# Fitting a nanobody to a peptidoglycan recognition protein

The surface this nanobody covers is a patch of helices and neighbouring loops, where aromatic and aliphatic side chains lie among charged ones. It belongs to a peptidoglycan recognition protein family member from an unclassified Methylomonas.

The target sequence: MADSVKPTLKDGKVLAAQVTDKISTKIEKGNLVNVHAIVVHQTGSKTSASSFSSYENGKNGAHFLIEVDGSIYYTARVNQKCWHVGEIRSRCYQFGNCSTDELKNLKAILFEQKKSYVARVNKLYQHEKAKTYPDRYPTNEDSIGIEIVSGFSADKGYDSVSDKQNASLKWLIGSLEELLGLTANDIYKHSEVGYKQPSEASSAKW

The starting nanobody, 113 residues long: QVQLQESGGGLVQPGGSLRLSCAASGTLANLFELGWYRQAPGKERELVASIMRAGAALYAESVEGRFTISRDNVKNTLYLQMNSLKPEDTAMYYCRDIFDSSWGQGTQVTVSS

Every structure and outcome here comes from computational prediction, not from measurement. Residues are numbered sequentially along each chain, with no antibody numbering scheme. Each step mutates the running best, which at first is the starting design.

## Where CDR1 and CDR2 meet the target

The binder's Met52, in CDR2, rests against the target's Tyr93 and Gln94. Would mutating Met52 to Thr make a poorer binder? No, a far better one is predicted, and it becomes the running best. Threonine touches the same pair, while the binder's Glu33 gains contact with Tyr93 and a hydrogen bond to Gln94, and its Gln1 bonds to the target's Gln197. The shorter side chain may let its neighbours settle closer.

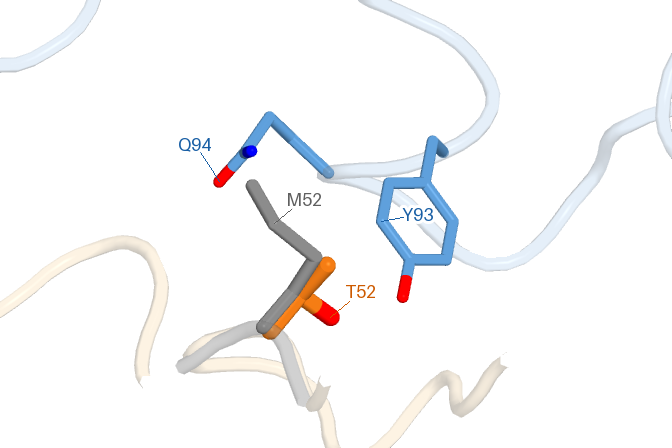
Met52 to Thr beside the target's Tyr93 and Gln94, with the old side chain gray, the new one orange and target residues blue. The close-ups each come from a single predicted structure, whose polar contacts are dashed; the text counts only contacts that most of the models share.

In CDR1, Phe32 lies against the target's Arg89, Ser191 and Glu192, while the binder's Thr52 and Ala56 both meet Tyr93. How do Phe32 to Gln, Thr52 to Phe and Ala56 to Met rate together? Very harmful to binding, the prediction says. No reliable pose emerges, so there are no new contacts to inspect. Crowding around Tyr93 is plausible, but no single mutation can be blamed.

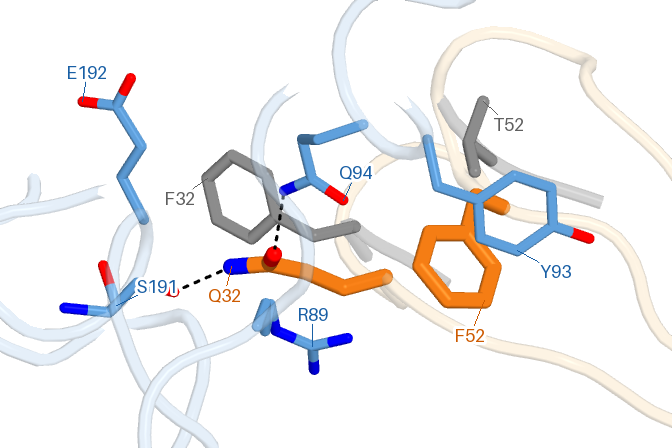
Phe32 to Gln and Thr52 to Phe, with the target's Arg89, Tyr93, Gln94, Ser191 and Glu192.

What is the effect of Phe32 to Leu alone, replacing that same ring beside Arg89, Ser191 and Glu192? Favourable: predicted binding improves, and the mutation is kept. Leucine holds on to Arg89 and Glu192 and lets go of Ser191, while the binder's Leu58 picks up the target's Leu103 and Leu106. A smaller hydrophobic residue here may allow CDR2 to seat more fully.

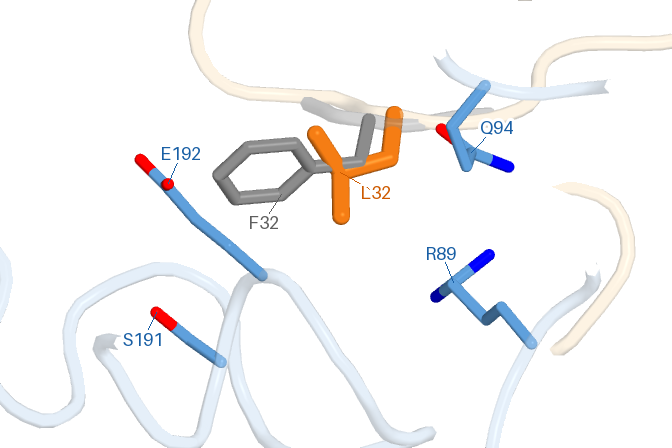
Phe32 to Leu among the target's Arg89, Gln94, Ser191 and Glu192.

## CDR3 and the far end of CDR2

The binder's Ile98, in CDR3, has no consistent partner in the running best. Suppose we mutate Ile98 to Leu: is the binder poorer? No, it is predicted to be about as good as before, and isoleucine stays. Leucine only grazes the target's Leu110, probably too lightly to matter.

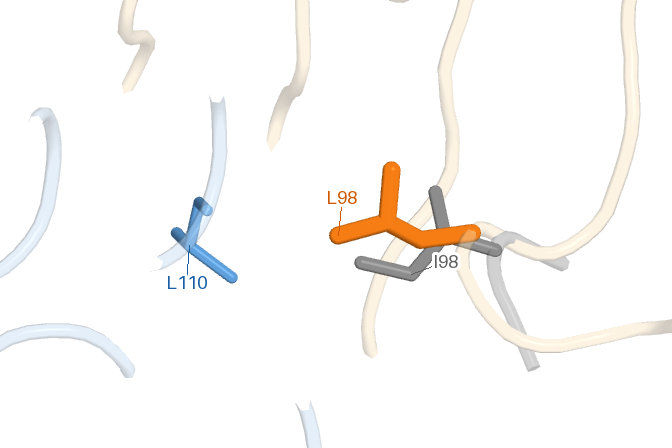
Ile98 to Leu near the target's Leu110.

The binder's Leu58 nestles among the target's Tyr93, Leu103, Leu106, Lys107 and Phe111. Next door, its Tyr59 makes a backbone hydrogen bond to Lys107, and its Leu32 still meets Arg89 and Glu192. How should we rate Leu32 to Trp, Leu58 to Phe and Tyr59 to Trp as a set? Strongly harmful, by prediction.

Trp32 touches the target's Arg89 and Pro198, Phe58 keeps only Tyr93 and Leu103, and Trp59 merely brushes Lys107. CDR2 gains contacts with the target's Gln94 and Phe95, but the binder's Ser50 loses its backbone bond to Tyr93, and framework residues Glu46 and Leu47 lose the target's Gln113. Together, the larger rings seem to shift the binder out of place.

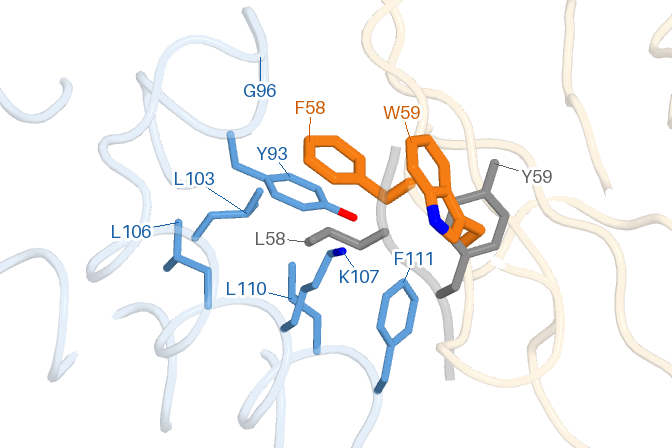
Leu58 to Phe and Tyr59 to Trp, with target residues including Tyr93, Leu103, Leu106, Lys107 and Phe111.

## Around the target's Tyr93, Arg89 and Lys107

Ala56 in CDR2 sits against the target's Tyr93. What does Ala56 to Ser do to binding? The computed effect is neutral, so the running best is unchanged. Serine keeps the contact and adds a hydrogen bond to Tyr93's backbone, while the backbone of the binder's Phe99 bonds to the target's Tyr117. These bonds may do little more than replace ones made with water.

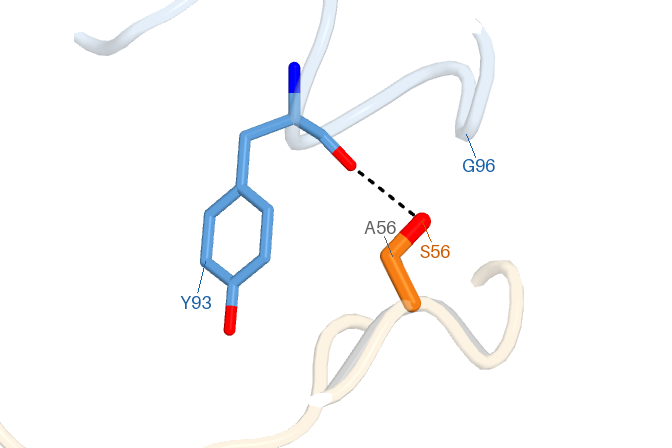
Ala56 to Ser beside the target's Tyr93 and Gly96.

Glu33 in CDR1 forms a salt bridge with the target's Arg89, lies against Tyr93 and Gln94, and hydrogen-bonds to the latter. Would Glu33 to Leu give a poorer binder? Yes, a far poorer one in the prediction. The nanobody can no longer be placed with confidence. Leucine offers similar bulk without charge or hydrogen bonding, which suggests that the polar interactions are what count.

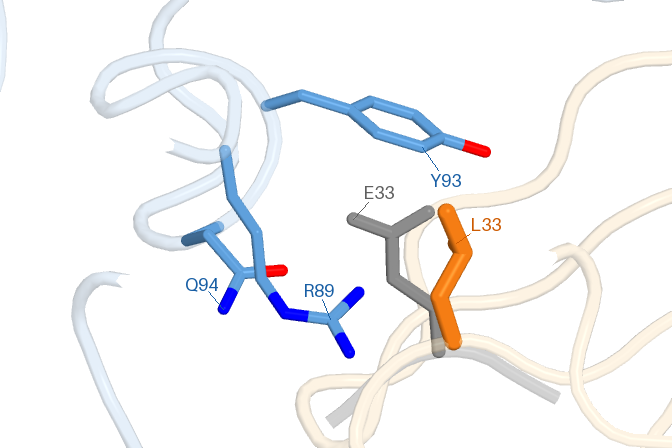
Glu33 to Leu with the target's Arg89, Tyr93 and Gln94.

How does Glu33 to Lys rate, putting a different charged residue in place of Arg89's partner? Very harmful to predicted binding. Again there is no trustworthy pose. Lysine would bring a positive charge up to a positive arginine, so the sign of the charge probably matters as well as polarity.

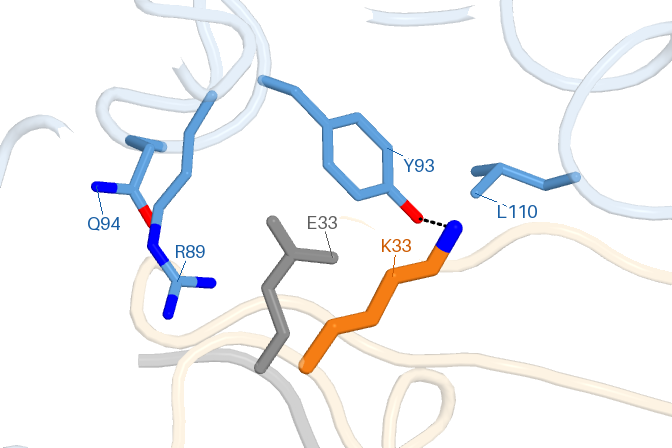
Glu33 to Lys with the target's Arg89, Tyr93, Gln94 and Leu110.

The binder's Tyr59 holds the target's Lys107 through its backbone. How would we characterise Tyr59 to Phe? Neutral: modelled binding is essentially unaltered, and tyrosine stays. The hydrogen bond survives, as one would expect of a bond that never involved the hydroxyl.

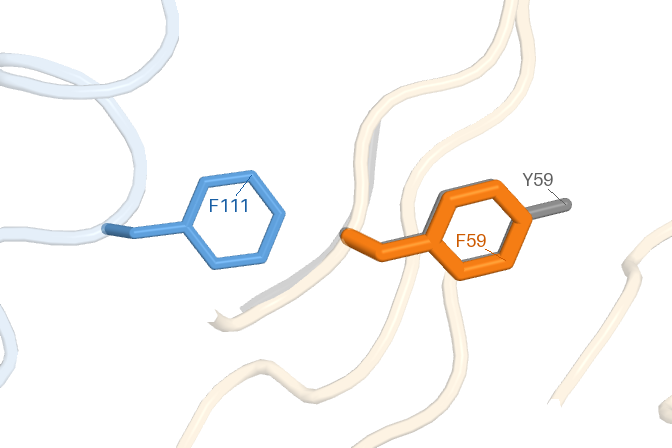
Tyr59 to Phe near the target's Phe111.

Ser50 in CDR2 hydrogen-bonds to the target's Tyr93 through both backbone and side chain. Suppose Ser50 to Phe were present: would binding suffer? Yes, it is predicted to suffer greatly. No dependable arrangement of the complex is found. Phenylalanine removes the hydroxyl and probably puts a ring where Tyr93 needs to sit.

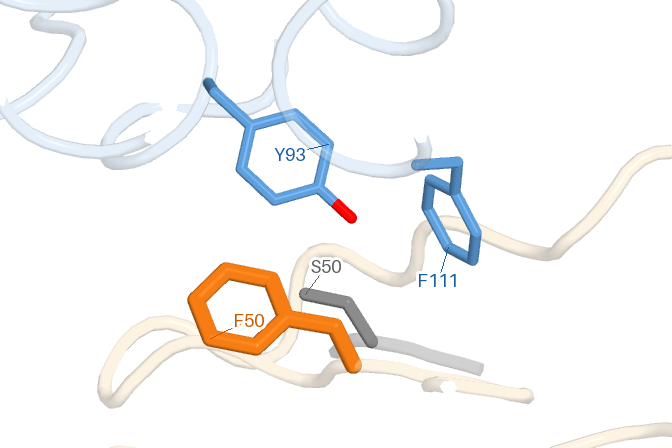
Ser50 to Phe beside the target's Tyr93 and Phe111.

## Across CDR2 and CDR3

In CDR3, Phe99 touches the target's Arg89, Tyr117, Val121 and Tyr195, while the binder's Ile98 lacks a steady partner and its Ala56 rests on Tyr93. How do Ala56 to Ser, Ile98 to Leu and Phe99 to Leu rate in combination? Beneficial, according to the prediction, and all three enter the running best.

Ser56 adds its bond to Tyr93's backbone, Leu98 reaches Tyr117, and Leu99 lies against the target's Tyr195 and Lys196. Some contacts go: Glu33's packing and Ser50's backbone bond with Tyr93, and Leu58's contact with Leu103. The first two mutations are each neutral alone, but Phe99 to Leu is never tested separately, so the gain could come from it or from the combination. The adjacent leucines may simply share this surface better.

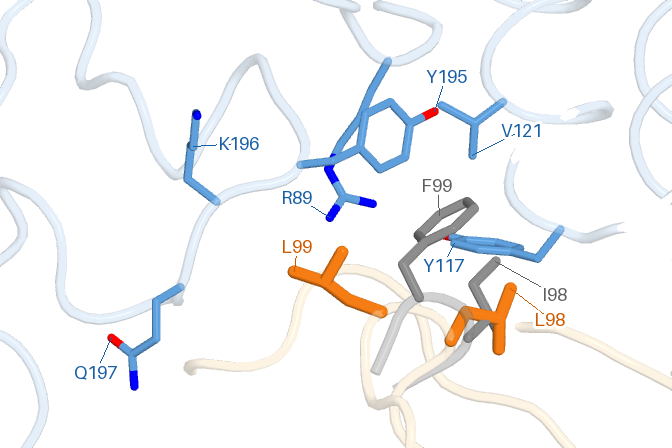
Phe99 to Leu and Ile98 to Leu, with the target's Arg89, Tyr117, Val121, Tyr195, Lys196 and Gln197.

The binder's Tyr59 now only skims the target's Lys107 and Phe111. What is the effect of Tyr59 to Asp? Neutral: predicted binding hardly moves, and the mutation is not kept. Aspartate makes a backbone hydrogen bond and a salt bridge with Lys107, but the binder's Glu61 loses its own bridge to that lysine. One acid appears to substitute for another.

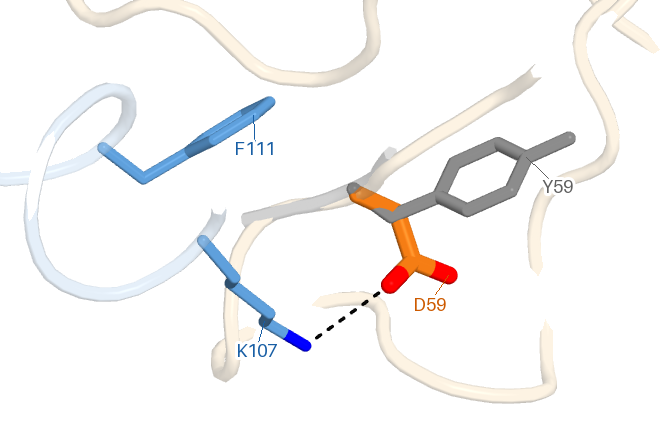
Tyr59 to Asp with the target's Lys107 and Phe111.

## The residues facing the target's Gln94

The binder's Thr52 still sits against Tyr93 and Gln94. Would Thr52 to Asn leave us with a poorer binder? Yes, a much poorer one is predicted. Asparagine touches Tyr93 and bonds to its backbone, but gives up Gln94. On the binder, Glu33 regains contact with Tyr93 yet loses its bond to Gln94, Ser56 loses its bond to Tyr93, and Leu58 leaves Leu106. Threonine's compact, branched shape may support this network in a way that an amide cannot.

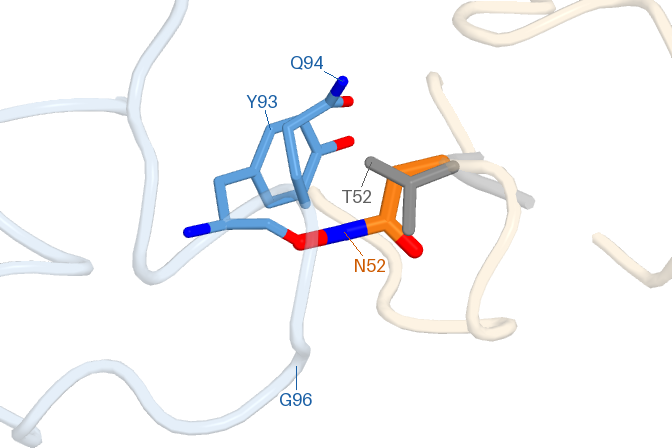
Thr52 to Asn beside the target's Tyr93, Gln94 and Gly96.

In the running best, Glu33 links to the target's Arg89 and Gln94, Thr52 meets Tyr93 and Gln94, and Tyr59 lightly touches Lys107 and Phe111. How do Glu33 to Gly, Thr52 to Asn and Tyr59 to Phe rate together? They are expected to be very harmful. The complex has no convincing pose. Asn52 is already damaging alone and losing the acid probably hurts too, though this step cannot separate their shares.

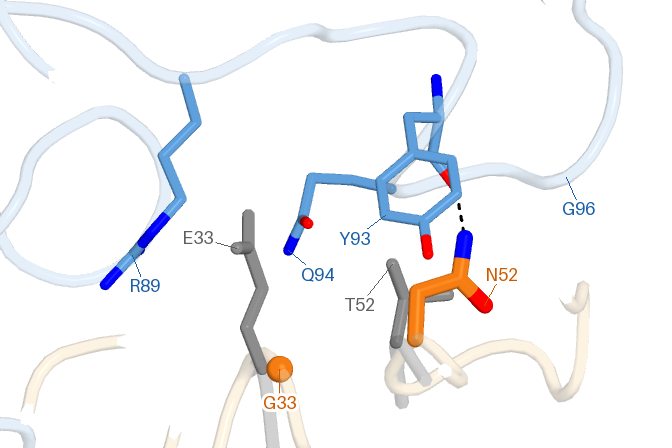
Thr52 to Asn and Glu33 to Gly, with the target's Arg89, Tyr93, Gln94 and Gly96.

Glu33 and Thr52 start from those same contacts, while Asp97 in CDR3 has no regular partner on the target. What is the combined effect of Glu33 to Tyr, Thr52 to Ser and Asp97 to Thr? Unfavourable: computed binding suffers badly, and the running best stands.

Tyr33 lies against Tyr93 and Gln94 without the salt bridge or hydrogen bond. Ser52 touches Tyr93 and bonds to its backbone but loses Gln94, and Thr97 stays unengaged. The backbones of the binder's Ser56 and Leu98 gain bonds to Tyr93 and Tyr117, respectively. The missing acid is a likely cause, although it is not isolated here.

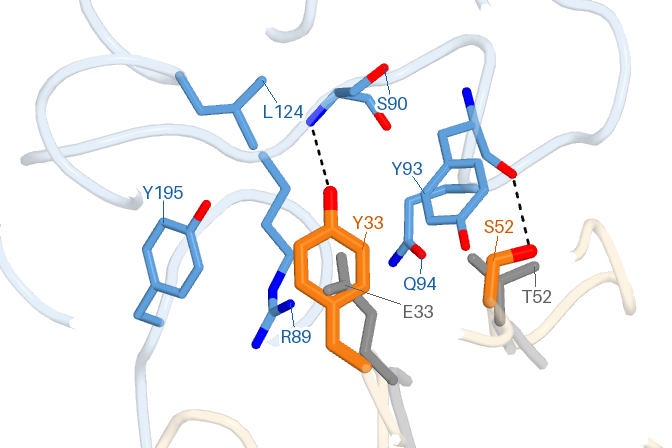
Glu33 to Tyr and Thr52 to Ser, with target residues including Arg89, Tyr93 and Gln94.

## The whole interface

The best design overall carries Phe32 to Leu, Met52 to Thr, Ala56 to Ser, Ile98 to Leu and Phe99 to Leu. It is predicted to bind far better than the start, with a confidently modelled interface.

Its sequence: QVQLQESGGGLVQPGGSLRLSCAASGTLANLLELGWYRQAPGKERELVASITRAGSALYAESVEGRFTISRDNVKNTLYLQMNSLKPEDTAMYYCRDLLDSSWGQGTQVTVSS

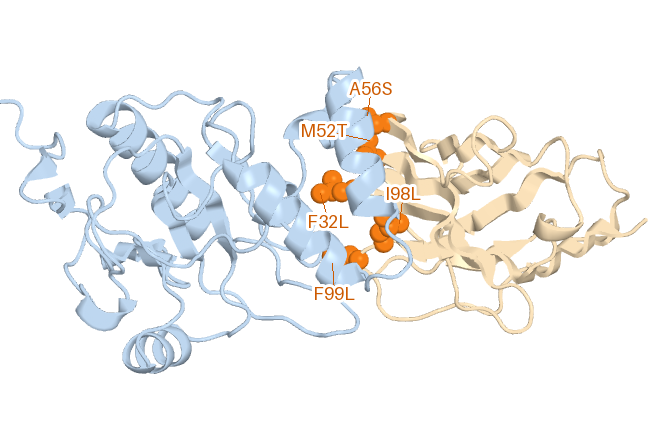
The final complex, with the target pale blue, the binder pale orange and side chains that differ from the start as orange spheres.

The predictions favour a binder built around the target's Arg89, Tyr93 and Gln94. They favour glutamate at binder position 33, linking Arg89 and Gln94, and small residues around Tyr93: serine at 50, threonine at 52, and alanine or serine at 56. Leucine is preferred to phenylalanine at 32. Leucines also serve at 58, against the helix bearing Leu106 and Phe111, and at 98 and 99, against Tyr117 and Tyr195, although the evidence in their favour comes from combined mutations.

Position 59 accepts tyrosine, phenylalanine or aspartate, and an extra acid there brings no predicted gain. The framework also takes part, with Leu47 and Ala60 on the target's Phe111 and Glu61 and Glu64 paired with its Lys107, but no step tests those positions.

The predictions argue against removing or reversing the charge at 33, putting a bulky ring at 50 or asparagine at 52, and enlarging several interface residues at once. On this surface, a new hydrogen bond or salt bridge seems to be worth little if it displaces one already in place.